The target was the biofilm growth-associated repressor from Pseudomonadota, and the sequence used may cover only one domain of it. The binding site was a mostly helical surface rich in basic residues, with some strand and loop residues alongside.

Target sequence: MTVRVDTDIQDAMKQAALGASEILRGLSNADRLLLMCQLSQGEANVAQLEAAVGIHQPTLSQQLGVLRRLKLVETRRTGKTDFLSH

Starting antibody Fv: VH: QVQLVQSGAEVKKPGSSVKVSCKASGGDFKYFDYSWVRQAPGQGLEWMGGILLVDNRANYAQKFQGRVTITADESTSTAYMELSSLRSEDTAVYYCAREYLEKEGDYYYYLDAFGIWGQGTTVTVSS VL: QSALTQPASVSASPGQSITISCTGTSSDIGRYNDVSWYQQHPGKAPKLLIFDVSRRPSGVSHRFSGSKSGNTASLTISGLQAEDEADYYCSSFPRINTWVFGTGTKVTVL

Binder residues carry HC (heavy chain) or LC (light chain), and unprefixed residues belong to the target. Numbering is sequential along each chain and follows no antibody scheme. The site included E22, I23, R25, R32, V46, S61, Q62, R68, R69 and L70 in helices, R77, T81 and F83 in strands, and K71 and H86 in loops. All structures were predicted, and every outcome came from scoring their interfaces, not from measurement.

## Variant 1: LC P94V

LC P94, in CDR-L3, only grazed K71. With valine there, predicted affinity was lower, and the starting design remained the parent sequence. The valine found no steady contact, while LC F93 lost its backbone hydrogen bond to K71 and LC I96 left I23. The rigid proline probably held these neighbours in place.

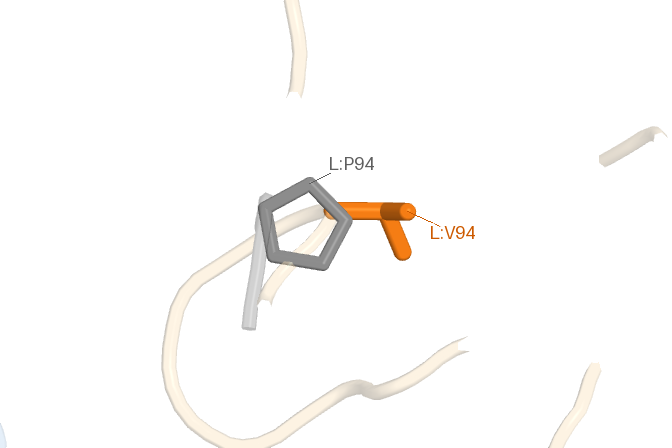
LC P94V with the old binder laid onto the new pose, the old side chain gray and the new one orange; target residues, blue in close-ups, are too distant to be drawn. The close-ups each come from a single predicted structure, whose polar contacts are dashed; only those that persist from model to model count as bonds in the text.

## Variant 2: HC R57Y and HC Y107D

HC R57 in CDR-H2 lay against the like-charged R25. HC Y107 in CDR-H3 touched V46, A47 and Q57 and hydrogen-bonded to E50. This variant scored above the parent sequence, and both mutations were carried forward.

HC Y57 rested on E22 and R25 and hydrogen-bonded to E22, and nearby HC D55 gained a salt bridge to R25. HC D107 kept only the V46 contact. Relief of charge repulsion is a plausible reason, although neither mutation was tested alone.

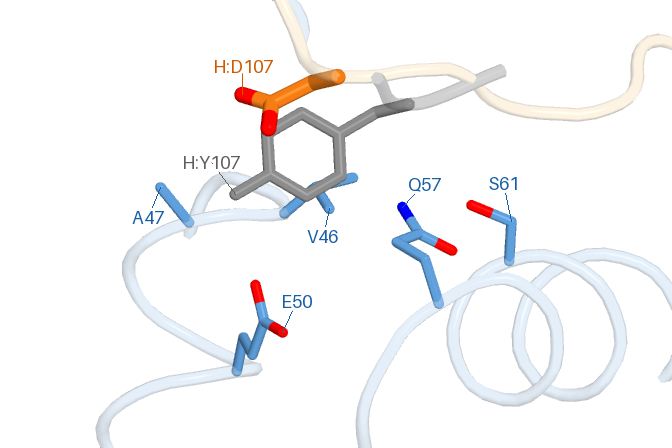
HC Y107D with target V46, A47, E50, Q57 and S61.

## Variant 3: HC E104D and LC F93I

HC E104 in CDR-H3 formed a salt bridge with R77 and hydrogen bonds with T81. LC F93 in CDR-L3 lay against R69 and K71. Together the mutations were predicted to be damaging, and they were dropped.

The shorter aspartate still reached R77 but not T81. Isoleucine kept the K71 contacts, including the backbone hydrogen bond, but lost R69. Either loss could have contributed.

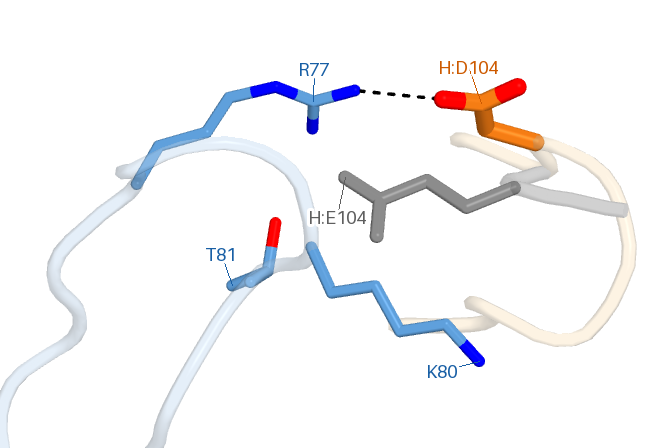
HC E104D beside target R77, K80 and T81.

## Variant 4: HC D55S and HC Y109F

HC D55 in CDR-H2 made salt bridges with R25 and R32. HC Y109 in CDR-H3 sat against T81 and F83 and hydrogen-bonded to T81. Predicted affinity was far lower, so the parent sequence stood.

Serine made neither salt bridge and only brushed R25. Phenylalanine touched V46, T81 and F83, without the hydrogen bond. Removing an acid from beside two arginines seems the larger chemical cost, but the effects were not separated.

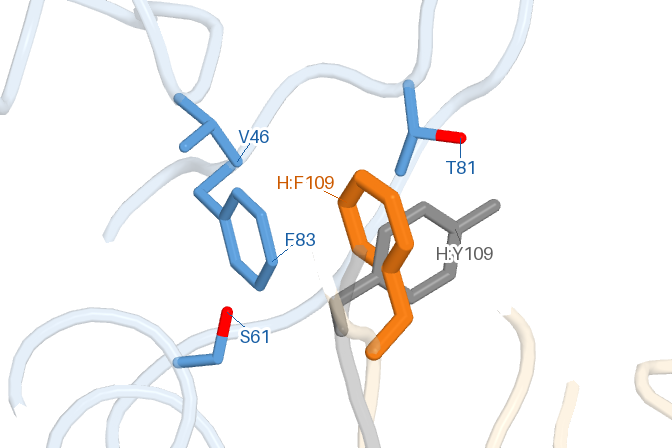
HC Y109F among target V46, S61, T81 and F83.

## Variant 5: LC F93Y

The ring of LC F93 contacted R69 and K71, and its backbone hydrogen-bonded to K71. Tyrosine was predicted to stabilize the complex and joined the parent sequence.

It preserved those contacts and added a hydrogen bond to the R69 backbone. Elsewhere, LC D34 gained a salt bridge to R68 and HC L111 came against the same arginine. The added hydroxyl probably anchored a ring that already fitted.

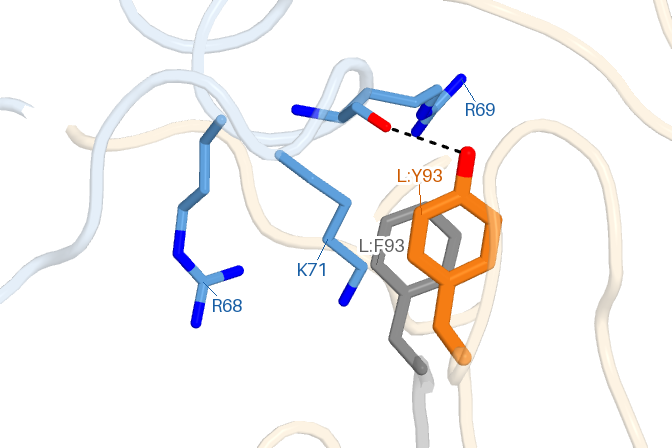
LC F93Y with target R68, R69 and K71.

## Variant 6: LC D52W and LC R95Y

LC D52 in CDR-L2 formed a salt bridge with R68, while LC R95 in CDR-L3 had marginal contact with K71. By the model, this variant was much less likely to bind, and it was discarded.

Tryptophan lay against T75, giving up the salt bridge, and tyrosine only skimmed I23 and K71. HC D112 also lost its salt bridge to R69. A bulky ring in place of an acid may have disrupted the charge network around these arginines.

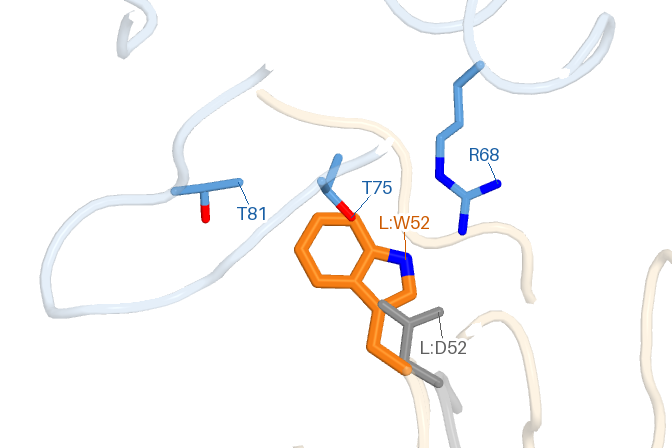
LC D52W near target R68, T75 and T81.

## Variant 7: LC P94L and LC R95K

LC P94 and LC R95 each made only glancing contact with K71. The double mutant scored far below the parent sequence and was not kept.

Leucine had no steady partner, lysine hydrogen-bonded to Q15, and LC Y93 no longer rested on R69. As in variant 1, replacing the proline came with a lost contact next door, which suggests a role in shaping CDR-L3. The lysine may also have played a part.

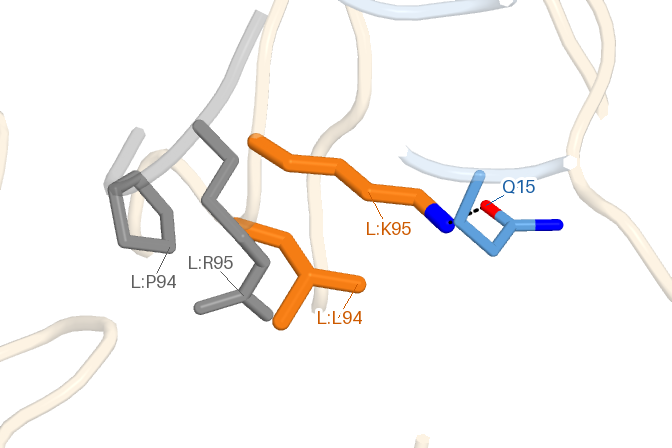
LC R95K and LC P94L with target Q15.

## Variant 8: HC V54T and LC Y93L

HC V54 in CDR-H2 touched Q62, and LC Y93 engaged R69 and K71 through packing and hydrogen bonds. The pair was predicted to destabilize the complex strongly, leaving the parent sequence unchanged.

Threonine still touched Q62. Leucine retained the packing but could not hydrogen-bond to the R69 backbone, and the salt bridge from LC D34 to R68 disappeared. This reversed gains seen in variant 5, pointing to loss of the tyrosine without excluding a cost from threonine.

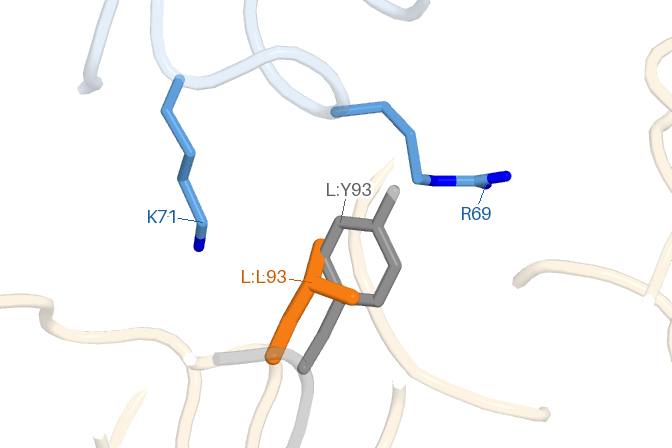
LC Y93L beside target R69 and K71.

## Variant 9: HC Y31L and HC E104D

HC Y31 in CDR-H1 lay against P58 and Q62, and HC E104 bonded to R77 and T81. These mutations were predicted to be tolerated, scoring about level with the parent sequence, and were not adopted.

Leucine kept the P58 contact and a backbone hydrogen bond to Q62, and aspartate again held only R77. The T81 bonds therefore looked dispensable, which hints that LC F93I was the costlier mutation in variant 3.

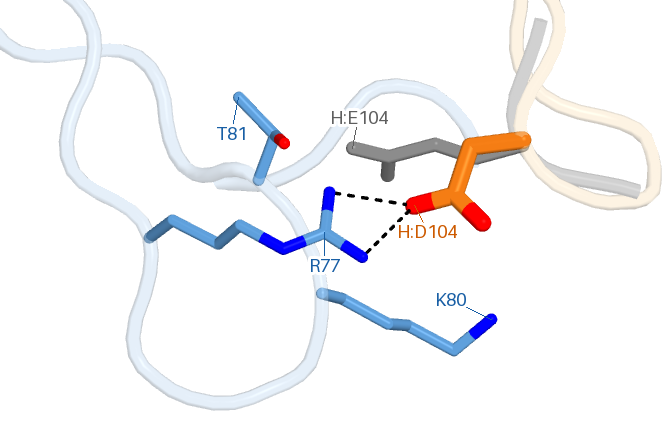
HC E104D with target R77, K80 and T81.

## Variant 10: HC L111W and LC I96R

HC L111 in CDR-H3 touched R68, and LC I96 in CDR-L3 nestled against E22, I23 and L70. Predicted affinity was much lower, and both mutations were dropped.

Tryptophan contacted T75 and T81 instead of R68. Arginine reached to L18 and the Q15 backbone, and LC Y93 lost its hydrogen bond to R69. Both larger residues may have fitted poorly, and a charged side chain is an unlikely match for I23 and L70.

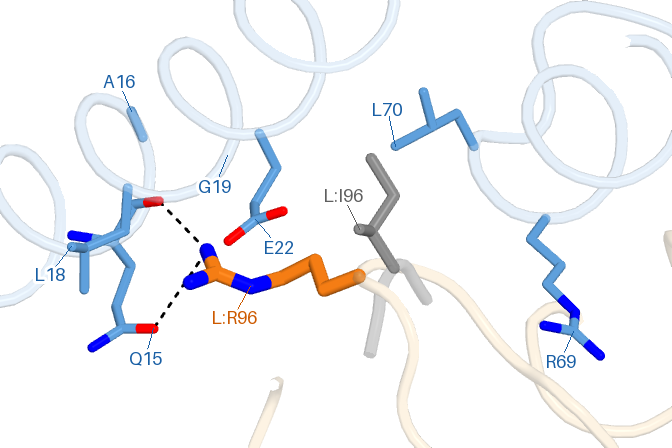
LC I96R with target residues including Q15, L18, E22 and L70.

## Variant 11: HC Y109R and LC N97R

HC Y109 covered V46, T81 and F83, whereas LC N97 in CDR-L3 just reached E22. The model rated this variant far less likely to bind, so it was set aside.

LC R97 gained a salt bridge to E22. HC R109, however, lay against D82 and the like-charged R77, and HC E104 lost its bonds to T81. Repulsion and lost aromatic packing plausibly outweighed any benefit from the new ion pair.

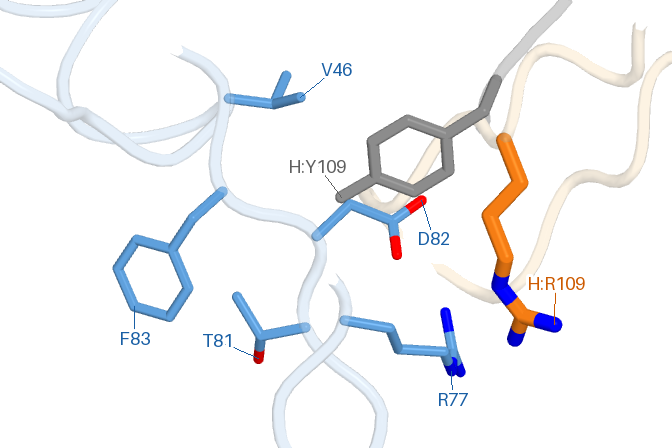
HC Y109R among target V46, R77, T81, D82 and F83.

## Variant 12: LC R31Y and LC I96T

LC R31 in CDR-L1 hydrogen-bonded to H86, and LC I96 contacted E22, I23 and L70. The combination was predicted to be very damaging and was not retained.

Tyrosine leaned on H86 without the hydrogen bond, and threonine made no lasting contact. Together with variant 10, this suggests that I23 and L70 favor a hydrophobic partner, although LC I96 was never mutated alone.

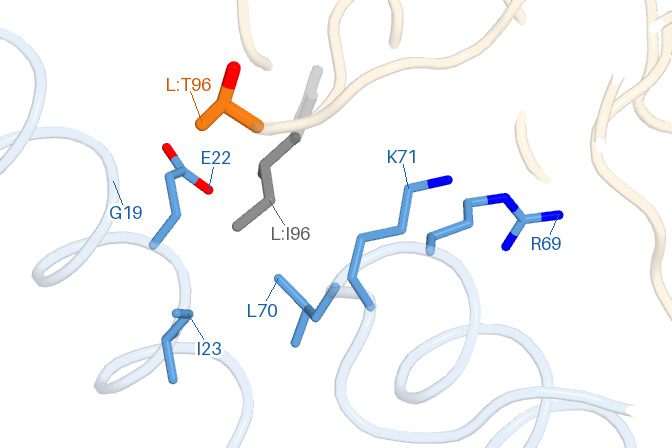
LC I96T with target residues including G19, E22, I23 and L70.

## Variant 13: HC D55I and HC Y108L

HC D55 paired with R25 and R32. HC Y108 in CDR-H3 lay along Q57, P58 and S61. The variant scored below the parent sequence, which stayed in place.

Isoleucine touched R25 but could form no salt bridge, and HC Y57 lost its hydrogen bond to E22. Leucine kept only a backbone hydrogen bond to S61. Lost charge pairing, lost ring packing or both could explain the result.

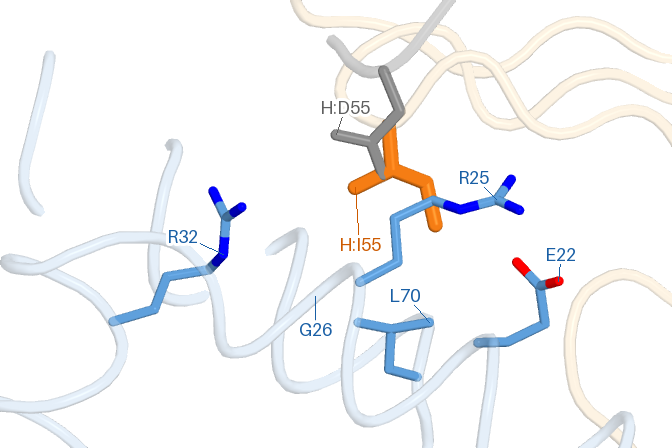
HC D55I near target E22, R25 and R32, with the old binder laid onto the new pose.

## Variant 14: HC Y110H and HC L111Q

In CDR-H3, HC Y110 rested on S61 and Q62, and HC L111 on R68. The mutations were predicted to be advantageous, and both entered the parent sequence.

Histidine kept the same partners. Glutamine hydrogen-bonded to R68 and, through its backbone, to R69. R77 gained salt bridges from HC E102 and LC D52, though HC Y108 came away from Q57 and P58. A polar residue may suit these charged surroundings better than leucine or tryptophan, but neither mutation can be credited alone.

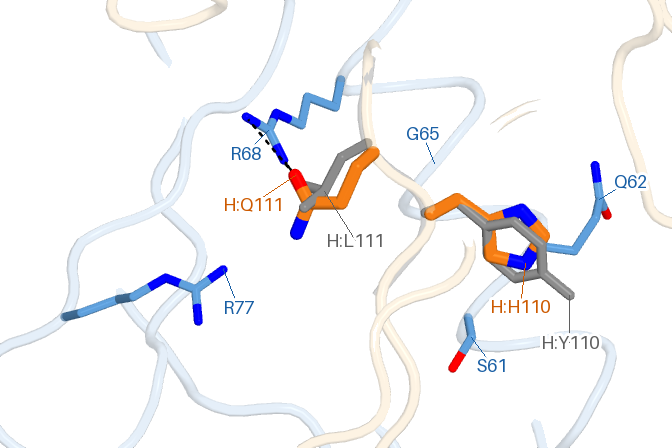
HC Y110H and HC L111Q with target S61, Q62, G65, R68 and R77.

## Variant 15: HC E104G and HC Y108F

HC E104 bonded to R77 and T81, while HC Y108 now made just its backbone hydrogen bond to S61. Predicted affinity was lower, and neither mutation was kept.

The binder shifted on the target. Glycine had no steady contact, phenylalanine made only faint ones, and HC E102 also lost R77. Since aspartate had been tolerated at HC 104, losing the charge or loosening the loop may have mattered more than side-chain length.

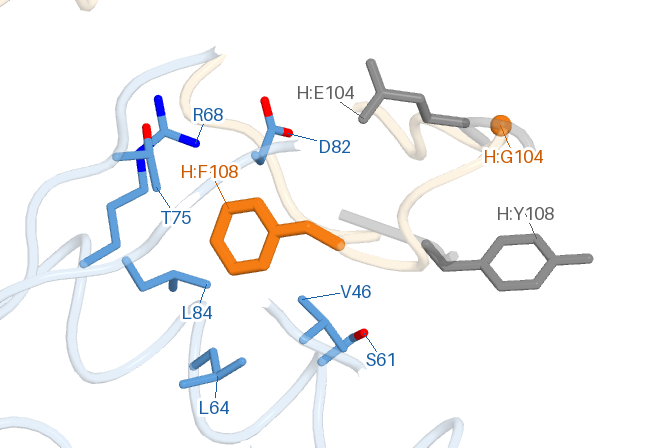
HC Y108F and HC E104G with target residues including V46, S61, R68, T75 and D82.

## Variant 16: HC Y108F and LC Y93I

HC Y108 held S61 through its backbone, and LC Y93 touched and hydrogen-bonded to both R69 and K71. This pair was predicted to destabilize the complex and was dropped.

Phenylalanine kept the S61 bond and added contacts with Q57. Isoleucine lost the bond to the R69 backbone and the packing against K71, and HC Q111 lost its bond to R68. The pattern again favored tyrosine at LC 93, though HC Y108F could share the cost.

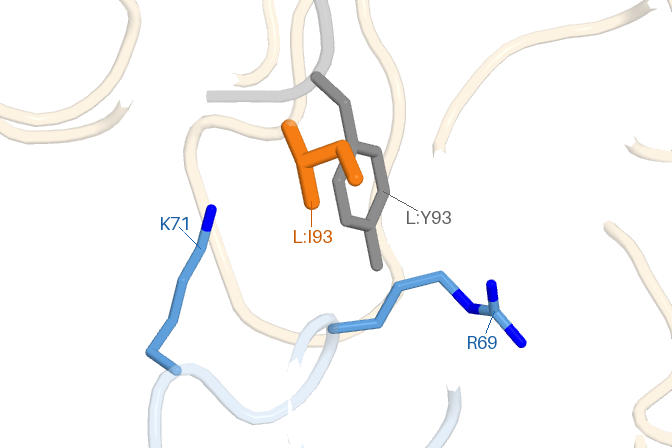
LC Y93I beside target R69 and K71.

## Variant 17: HC D55H and LC Y32W

HC D55 formed a salt bridge with R32, and LC Y32 in CDR-L1 lay against K71. The variant was less likely to bind, by the model, and the parent sequence was retained.

Histidine touched and hydrogen-bonded to E22 and R25 but gave up R32. Tryptophan kept K71 and added H86. The extra contacts apparently did not replace the salt bridge, in keeping with the serine and isoleucine variants at HC 55, though each carried a second mutation.

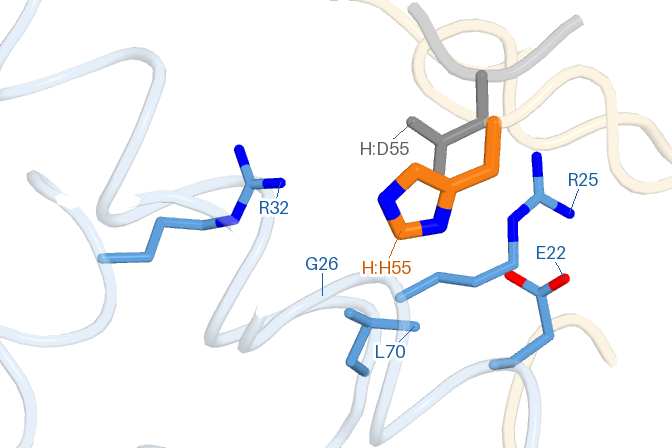
HC D55H near target E22, R25 and R32, with the old binder overlaid on the new pose.

## Variant 18: LC N97L

In this parent sequence, LC N97 hydrogen-bonded to E22. Leucine made predicted affinity far lower and was rejected. It lay against R69 instead, while HC D112 lost its packing on R69 and LC D52 its salt bridge to R77. The nonpolar side chain could not keep the E22 bond and probably disturbed the polar network around R69.

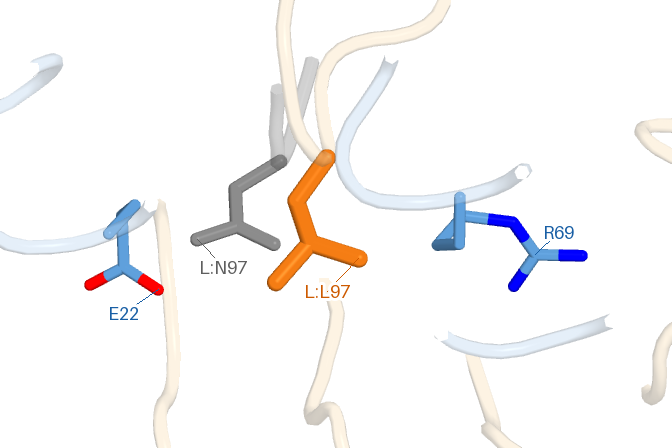
LC N97L with target E22 and R69.

## The final design

Variant 14 was the best overall, carrying HC R57Y, HC Y107D, HC Y110H, HC L111Q and LC F93Y. It scored far above the starting design, and its interface was predicted with confidence.

Final sequence: VH: QVQLVQSGAEVKKPGSSVKVSCKASGGDFKYFDYSWVRQAPGQGLEWMGGILLVDNYANYAQKFQGRVTITADESTSTAYMELSSLRSEDTAVYYCAREYLEKEGDDYYHQDAFGIWGQGTTVTVSS VL: QSALTQPASVSASPGQSITISCTGTSSDIGRYNDVSWYQQHPGKAPKLLIFDVSRRPSGVSHRFSGSKSGNTASLTISGLQAEDEADYYCSSYPRINTWVFGTGTKVTVL

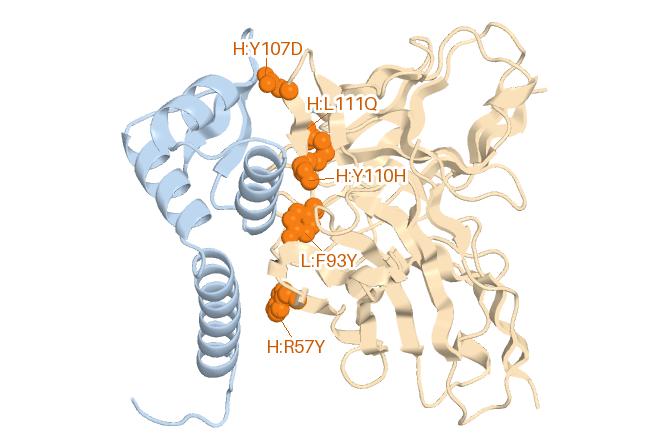
The whole final complex, with the target pale blue, the binder pale orange and side chains that differ from the start as orange spheres.

## What the predictions favored

The predictions favored acids facing the target's basic residues. HC D55 met R32, HC D33 and HC E99 met R69, and HC E102 and HC E104 met R77. HC D112, LC D34 and LC D52 surrounded R68. Aspartate appeared acceptable at HC 104, but every variant that removed one of these charges scored lower.

Around those salt bridges, the model preferred side chains able to hydrogen-bond. Single mutations supported tyrosine at LC 93 against R69 and K71, and asparagine at LC 97 beside E22. Paired mutations supported tyrosine at HC 57 by E22 and R25, and glutamine at HC 111 by R68. Nonpolar patches appeared to suit an aromatic ring at HC 109, over V46 and F83, and isoleucine at LC 96, against I23 and L70.

The predictions argued against placing arginine next to R25 or R77, putting tryptophan at LC 52 or HC 111, and using an aliphatic residue at LC 93. They also favored leaving LC P94 alone, since it seemed to support its loop while making almost no contact itself.